The target is an IrrE N-terminal-like domain-containing protein.

Target sequence: MNKYEELLQDASDDNIRVYESFDLNGDSPSTIKIDGLYIDGNIALDKNLKTTAEKACVLAEELGHHYTSHGNIIDLTHVQSRKQEHQARFHGYNRLIGLCGIISAFKAGCQNTYEIAEHLHVTEDYFQQCINCYREKYGICTTVDNYVIYFIPNLTVGERI

Starting minibinder: QLKLIAVVYYKLNDGSYLRFKLYEDENGNVSLVRTNIDPDEDEDDIDASSYEKDYVTIAPPVQ

Structure prediction before any mutation:
Amino acid sequence: MNKYEELLQDASDDNIRVYESFDLNGDSPSTIKIDGLYIDGNIALDKNLKTTAEKACVLAEELGHHYTSHGNIIDLTHVQSRKQEHQARFHGYNRLIGLCGIISAFKAGCQNTYEIAEHLHVTEDYFQQCINCYREKYGICTTVDNYVIYFIPNLTVGERI
Amino acid sequence: QLKLIAVVYYKLNDGSYLRFKLYEDENGNVSLVRTNIDPDEDEDDIDASSYEKDYVTIAPPVQ
Repeated sequence: MNKYEELLQDASDDNIRVYESFDLNGDSPSTIKIDGLYIDGNIALDKNLKTTAEKACVLAEELGHHYTSHGNIIDLTHVQSRKQEHQARFHGYNRLIGLCGIISAFKAGCQNTYEIAEHLHVTEDYFQQCINCYREKYGICTTVDNYVIYFIPNLTVGERI
Repeated sequence: QLKLIAVVYYKLNDGSYLRFKLYEDENGNVSLVRTNIDPDEDEDDIDASSYEKDYVTIAPPVQ
């Protein structure tokens, strides 16, 4: 079962309905592009998402809103709303990737962001955003069990004995 | 007959909103209506005009 199918099952288990057929952007000029929406236990994914990796990344973020945000107004200009967006993204990153996912990719022999993203079944852009977020949070490196993950100068994983 | 089941607003930098309303009919078919709401517009007037929604899509839920 791929990551997208797992997320759909998780949504179903929590009585969250997911819709894939809506055109969230329409033909009208728009100042923002919207890939997904969370609305009171309903998630809409834009119908123009092409791959299951894209859908998984968007769905993970919208599920993040279910677990982390409240209210029906998203103020993209307010600091509180930006924190809610960050929390939802961070929830999704930990769910689809996580520090353990990075370790898993290196243990599998992945050598670049493309191979890591394919191993994790996410988009390369989503993986890069996740790494940027973890770099800001953890700095040069962090430890998990007997592994050390370095984010600077480049992403690498070392094992301690 | 369409029943409103959910609504969300996205507030934009210029003070306008993108409003998404989710409706369900008696057969369980779901539709999503996106509306651009400019600053100082009255939502009741927009809804009464009922023309030109940004889009309407009807789809069953993903199972």

All structures and binding effects here are computed estimates that experiments would still have to confirm.

## Positions 10, 11, 32 and 58

Does the binder lose predicted affinity with asparagine in place of Tyr10, methionine in place of Lys11, tryptophan in place of Leu32 and valine in place of Ile58? Yes, a great deal, so the starting design remains our baseline. There, Tyr10 rests against target Leu37 and Ile74, Lys11 forms a salt bridge with target Asp75, and Leu32 meets target Phe22. The candidate cannot be placed reliably, so we cannot tell which contacts survive.

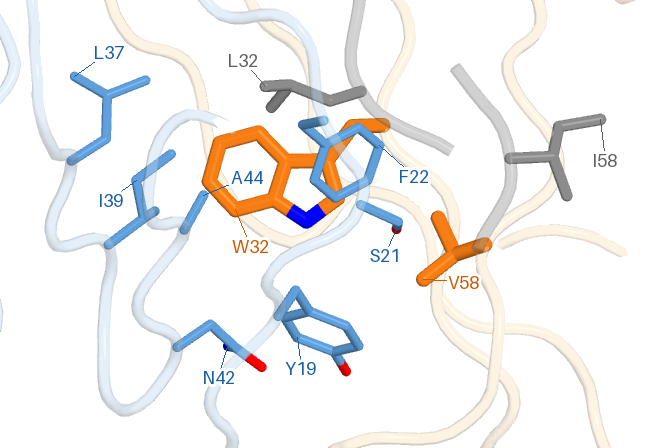
Tryptophan in place of Leu32 and valine in place of Ile58 near target Phe22 and Leu37, with old side chains gray, new ones orange and target residues blue. In every panel, a dashed line is a polar contact in that particular model; only those that persist from model to model count as bonds in the text.

## Positions 6, 55, 60 and 62

Which way would you expect affinity to move with glutamine in place of Ala6, histidine in place of Tyr55, valine in place of Pro60 and isoleucine in place of Val62? Down, by prediction. Ala6 lies against target Ile39, where a longer polar side chain may fit poorly, but the candidate's uncertain placement leaves the cause open.

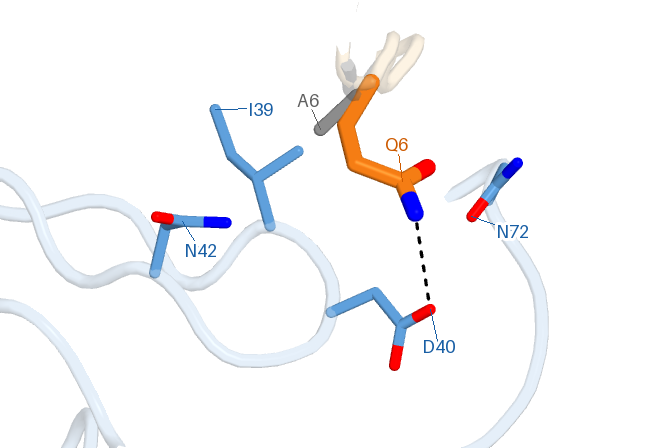
Glutamine in place of Ala6, near target Ile39.

## Positions 12, 20 and 59

Would alanine in place of Leu12, methionine in place of Phe20 and leucine in place of Ala59 improve the binder? Probably not; modelled binding is worse. Leu12 covers target Ile32, and Phe20 covers target Ile34 and Leu37. The mutations may thin this hydrophobic cover, though no dependable structure emerges.

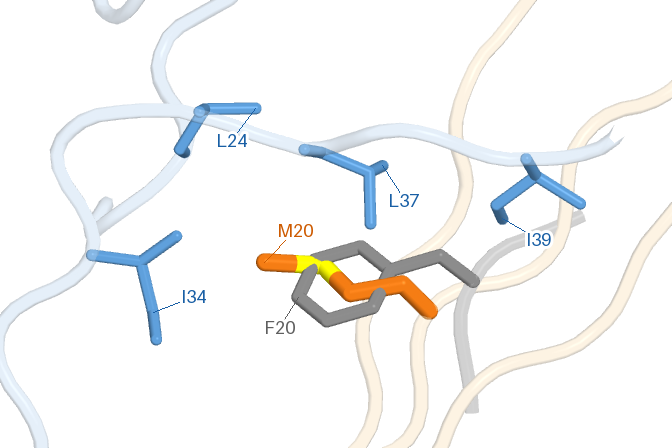
Methionine in place of Phe20, near target Ile34 and Leu37.

## Position 5

Is a candidate with leucine in place of Ile5 worse at binding than the baseline? No, it is predicted to be better, and becomes the baseline. Neither residue keeps a steady hold on the target, so the contacts do not explain the gain.

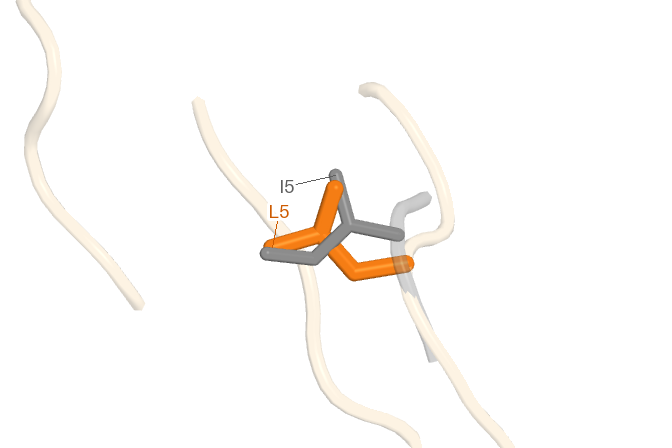
Leucine in place of Ile5, with no target residue close enough to draw.

## Positions 10, 32 and 62

Is affinity lost with valine in place of Tyr10, isoleucine in place of Leu32 and aspartate in place of Val62? Yes, the predicted loss is large. Valine may not reach target Leu37 and Leu76 as Tyr10 does, and aspartate brings charge where Val62 meets target Tyr19. Without a reliable pose, both remain guesses.

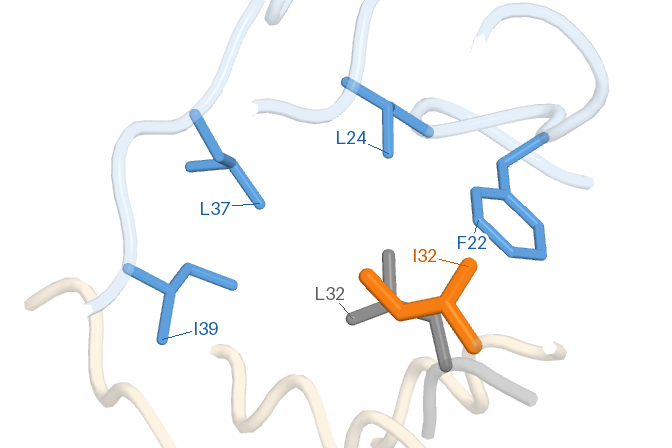
Isoleucine in place of Leu32, near target Phe22 and Leu37.

## Position 9

What do you think: does isoleucine in place of Tyr9 push affinity up or down? Down, as computed. Tyr9 only grazes target Ile73 and Ile74 in this baseline, and the candidate's placement is uncertain, so the contacts offer little explanation.

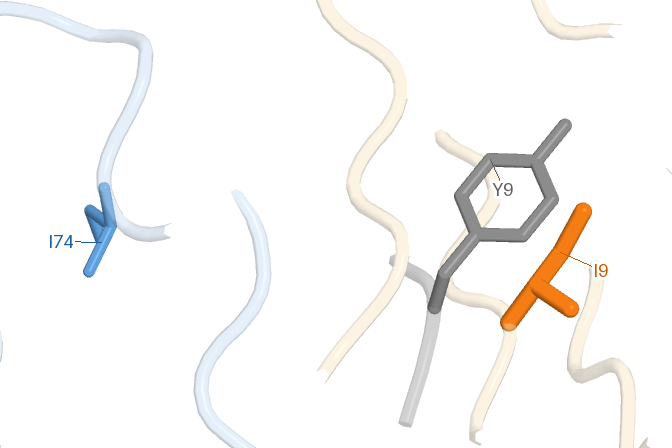
Isoleucine in place of Tyr9, near target Ile74.

## Position 55

Would histidine in place of Tyr55 make the binder better? Probably not; the prediction is worse. On the fourth strand, Tyr55 hydrogen-bonds to target Asp23 and lies across target Gly26 and Asp27. The smaller histidine keeps only packing with Asp23, a loss that may outweigh a new contact between binder Phe20 and target Leu24.

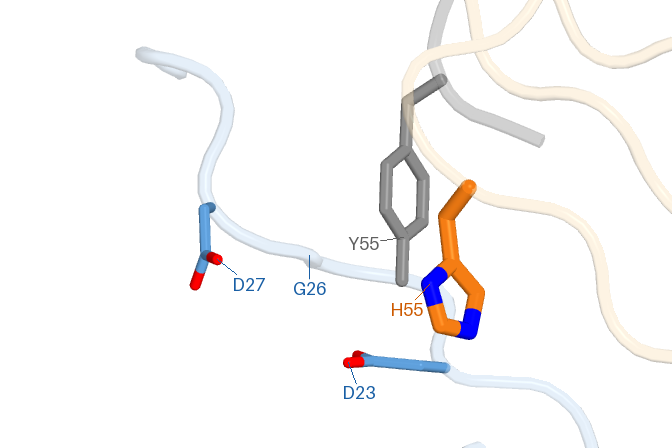
Histidine in place of Tyr55, near target Asp23, Gly26 and Asp27.

## Position 58

Does threonine in place of Ile58 leave binding worse than the baseline's? No, the predictions are comparable, and the baseline stays. Either side chain merely brushes target Phe22, so little seems to depend on the choice.

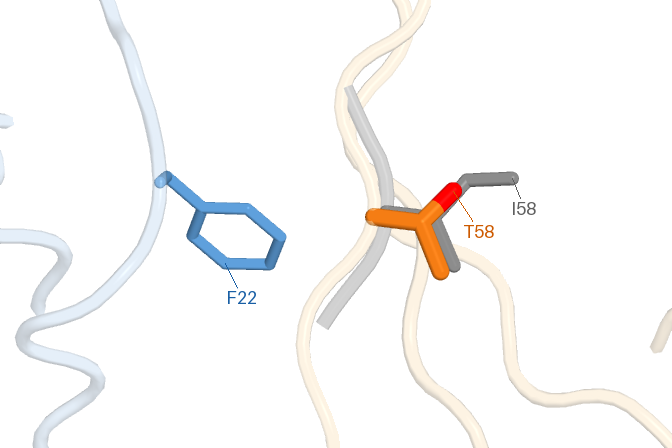
Threonine in place of Ile58, near target Phe22.

## Positions 10, 60, 61 and 63

Does affinity fall with arginine in place of Tyr10, lysine in place of Pro60, alanine in place of Pro61 and asparagine in place of Gln63? No, predicted affinity rises, and all four mutations are carried forward.

The binder shifts and its tail engages. Ala61 settles against target Arg17 and Tyr19, while Asn63 hydrogen-bonds to target Ser12 and the backbone of target Ile16 and Val18; neither predecessor holds a steady contact. Binder Val62 regains backbone pairing with Val18. Arg10 stays on target Leu37, leaves target Leu76 and bonds to the backbone of target Gly36. Removing rigid prolines may let the tail align with the target strand, but no single mutation can be credited.

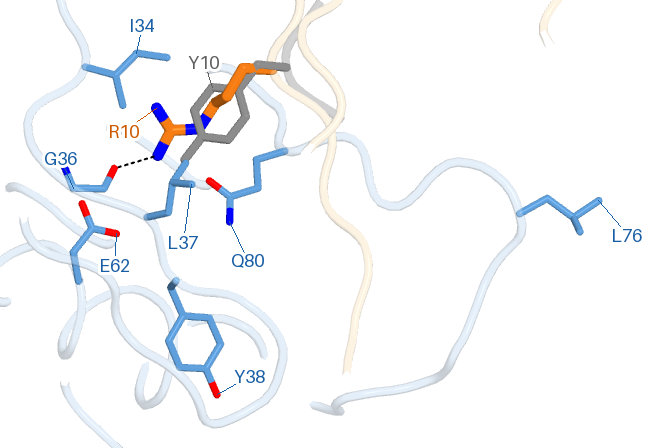
Arginine in place of Tyr10, near target Gly36 and Leu37.

## Positions 6, 8, 31 and 61

Where would you expect affinity to go with tyrosine in place of Ala6, leucine in place of Val8, and tyrosines in place of Ser31 and Ala61? Far down, by prediction. Ala6 and Val8 both sit against target Ile39. Every replacement is larger, which suggests crowding, although there is no trustworthy pose to check.

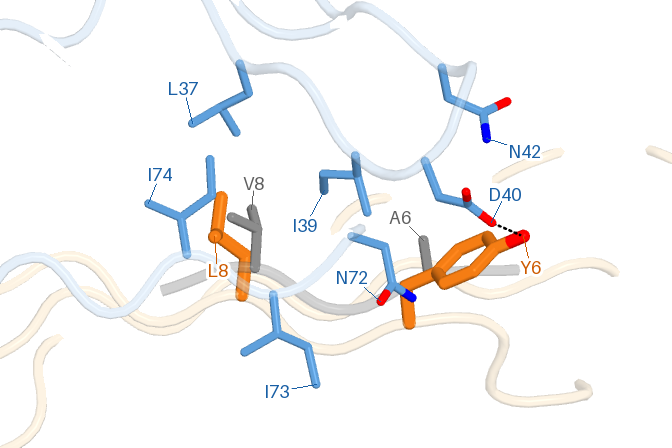
Leucine in place of Val8 and tyrosine in place of Ala6, near target Ile39.

## Positions 8, 9, 55 and 61

Would alanine in place of Val8, valine in place of Tyr9, glycine in place of Tyr55 and proline in place of Ala61 help? Probably not; modelled binding is far worse. The binder shifts, Gly55 gives up the target's Asp23 loop, Val9 leaves target Thr77, and Pro61 leaves target Arg17 and Tyr19. Binder Val30 and Thr57 also lose target Phe22, so the damage appears widespread.

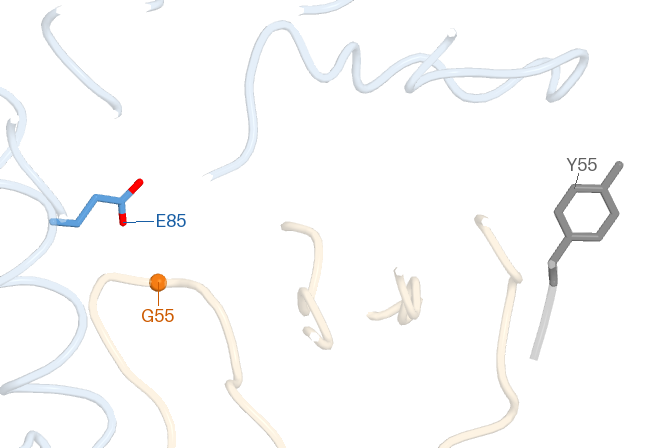
Glycine in place of Tyr55 near target Glu85, with the old binder laid onto the new pose.

## Position 9 revisited

Is isoleucine in place of Tyr9 worse for binding on the present baseline? No, the two are computed to be comparable, and Tyr9 stays. Ile9 trades target Thr77 for backbone pairing with target His78 and packing against target Val79, while binder Arg10 loses target Leu37. These changes may cancel out.

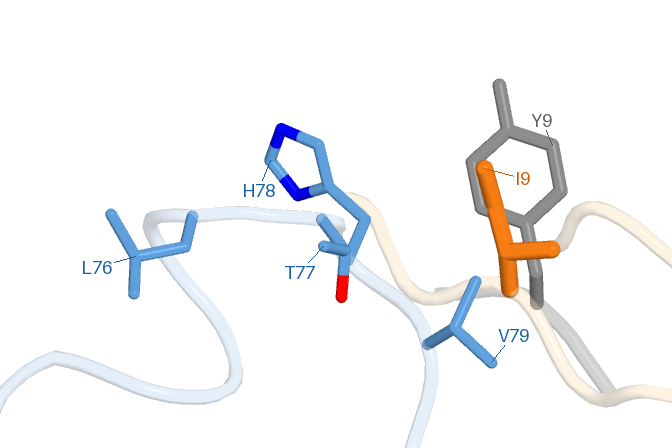
Isoleucine in place of Tyr9, near target Thr77, His78 and Val79.

## Positions 6, 55 and 59

Does the binder lose affinity with glycine in place of Ala6, histidine in place of Tyr55 and glycine in place of Ala59? No, it gains predicted affinity, giving us a new baseline.

Gly6 loosens contact with target Ile39, Gly59 does so with target Ser21 and Phe22, and His55 drops the hydrogen bond to target Asp23. Elsewhere, however, Arg10 gains target Ile34 and Phe20 gains target Leu24. Smaller residues may let the sheet settle better. Histidine alone hurts an earlier baseline despite the same Leu24 contact, so context seems to matter.

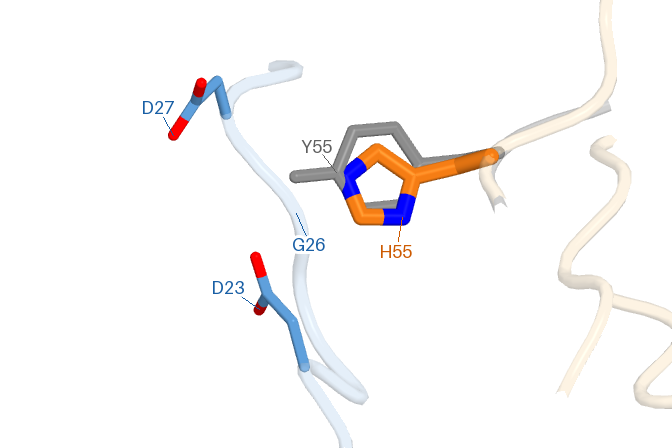
Histidine in place of Tyr55, beside target Asp23 and Gly26.

## Positions 5, 10 and 63

What is your view: does affinity rise or fall with isoleucine in place of Leu5, tyrosine in place of Arg10 and glutamine in place of Asn63? It falls, as modelled. Tyr10 actually adds contacts, with target Gly36 and Ile74, but Gln63 loses the hydrogen bonds to target Ser12, Ile16 and Val18. Its extra methylene may spoil the fit, though undoing the earlier gain at position 5 could also contribute.

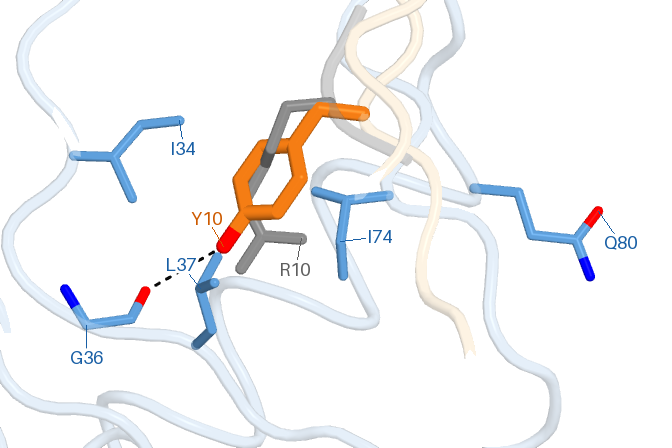
Tyrosine in place of Arg10, near target Gly36, Leu37 and Ile74.

## Position 58 revisited

Would threonine in place of Ile58 improve this baseline? Probably not; predicted binding looks unchanged, and Ile58 stays. Both residues only skim target Ser21 and Phe22, again suggesting a peripheral position.

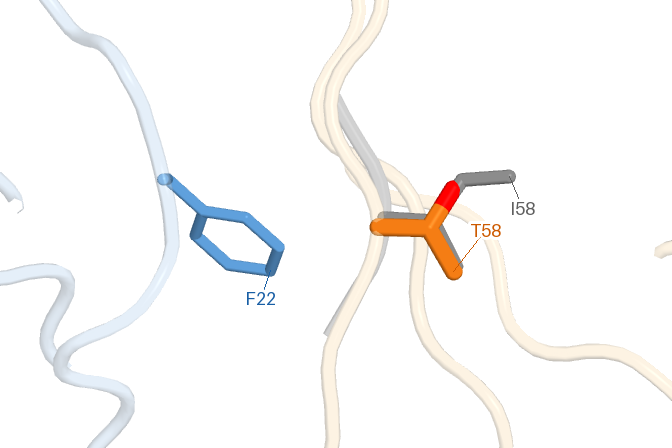
Threonine in place of Ile58, beside target Phe22.

## Positions 5, 34 and 62

Is binding worse with alanine in place of Leu5, glutamine in place of Arg34 and asparagine in place of Val62? Yes, far worse by prediction. Gln34 swaps arginine's bond to the backbone of target Asn25 for one to target Ser28. Asn62 loses valine's packing against target Leu8, Val18 and Glu20, along with its backbone pairing, perhaps because a polar amide suits that largely hydrophobic spot poorly.

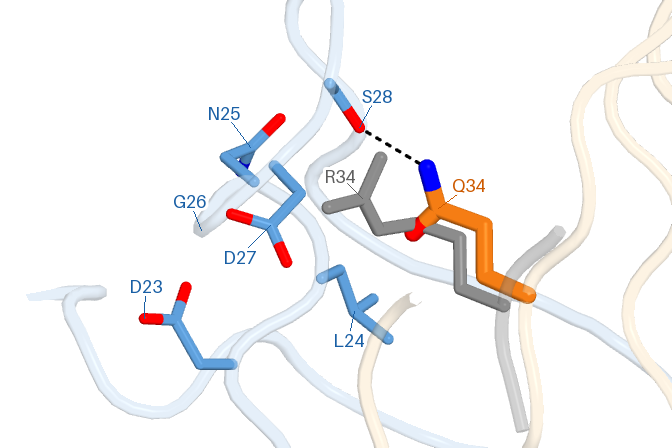
Glutamine in place of Arg34, near target Asn25 and Ser28.

## Positions 5, 17, 20 and 22

Does affinity drop with glutamate in place of Leu5, proline in place of Tyr17, tryptophan in place of Phe20 and phenylalanine in place of Leu22? Yes, computed affinity drops steeply. The new ring at binder position 22 adds target Tyr19, but Trp20 loses target Leu24, and Arg10 loses target Ile34 and Leu37. Larger rings may disturb the fit, and proline may distort the second strand.

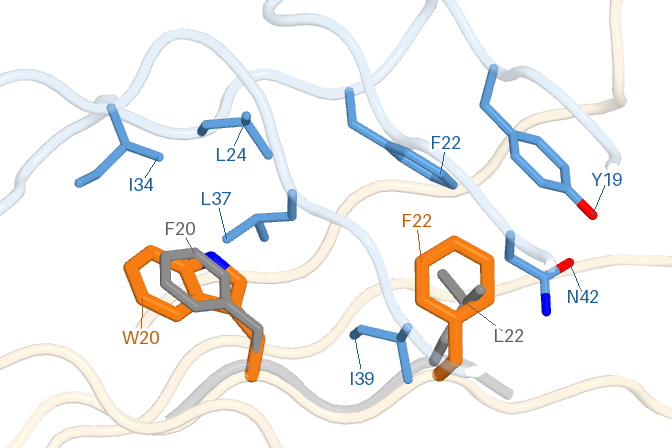
Phenylalanine in place of Leu22 and tryptophan in place of Phe20, near target Tyr19, Leu24 and Leu37.

## Positions 5, 9, 10 and 62

Which direction would you pick for aspartate in place of Leu5, leucines in place of Tyr9 and Arg10, and tyrosine in place of Val62? Sharply down in predicted affinity. The leucines preserve most local contacts, but Tyr62 loses valine's seat at target Leu8 and Val18, possibly through sheer bulk. The binder shifts, and His55 leaves target Asp23 and Gly26.

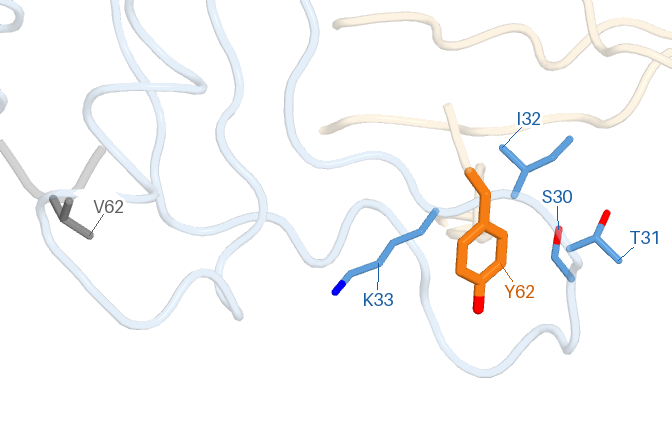
Tyrosine in place of Val62 near target Thr31 and Ile32, with the old binder laid onto the new pose.

## Positions 10, 17, 22 and 60

Would asparagine in place of Arg10, methionine in place of Tyr17, histidine in place of Leu22 and histidine in place of Lys60 make a better binder? Probably not; the prediction is far worse. Asn10 scarcely reaches target Ile34 and Leu37, binder His22 loses target Phe22, and Asn63 loses its bond to target Ser12. Compact polar side chains at 10 and 22 plausibly cover this hydrophobic surface poorly.

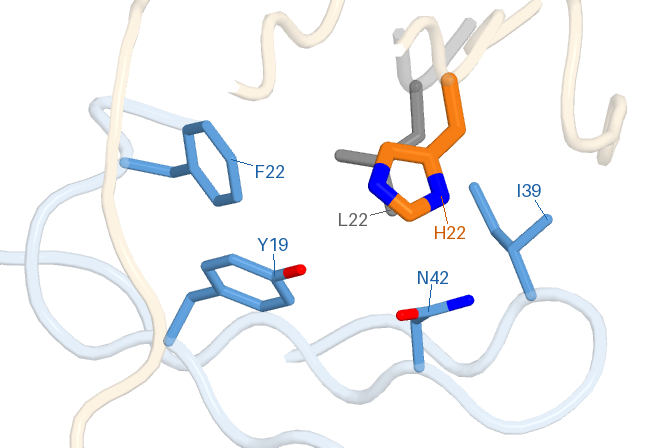
Histidine in place of Leu22, near target Phe22, Ile39 and Asn42.

## What the predictions favor

The best design is the candidate that introduces Gly6, His55 and Gly59, while inheriting Leu5, Arg10, Lys60, Ala61 and Asn63. It is predicted to bind far better than the start, with a confidently modelled interface.

Its sequence: QLKLLGVVYRKLNDGSYLRFKLYEDENGNVSLVRTNIDPDEDEDDIDASSYEKDHVTIGKAVN

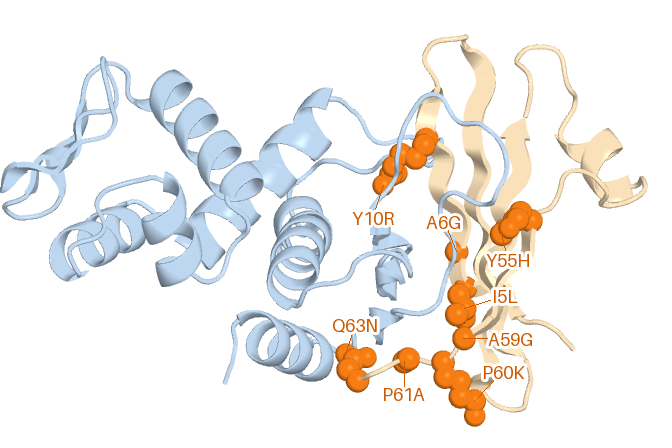
The whole final complex, with the target pale blue, the binder pale orange and side chains that differ from the start as orange spheres.

The predictions favor a hydrophobic sheet face, with binder Val8, Leu12, Phe20, Leu22, Val30 and Leu32 covering the target around Phe22, Ile32, Ile34, Leu37 and Ile39, helped by a long side chain at binder position 10. Around that face, they favor hydrogen bonds to the target's backbone: from Tyr9 to target His78, Arg34 to target Asn25, and Thr57 to target Asp23. Binder Glu24 adds a salt bridge to target Arg17, and a ring at position 55 rests on the Asp23 loop. In the tail, they favor small Ala61, compact hydrophobic Val62 and the short amide of Asn63, lying along the target strand around Val18.

Binder position 58 tolerates threonine. Extra bulk on the sheet face, short side chains at 10, proline at 17 or 61, and polar or bulky residues at 62 appear best avoided, although these warnings all come from candidates carrying several mutations at once.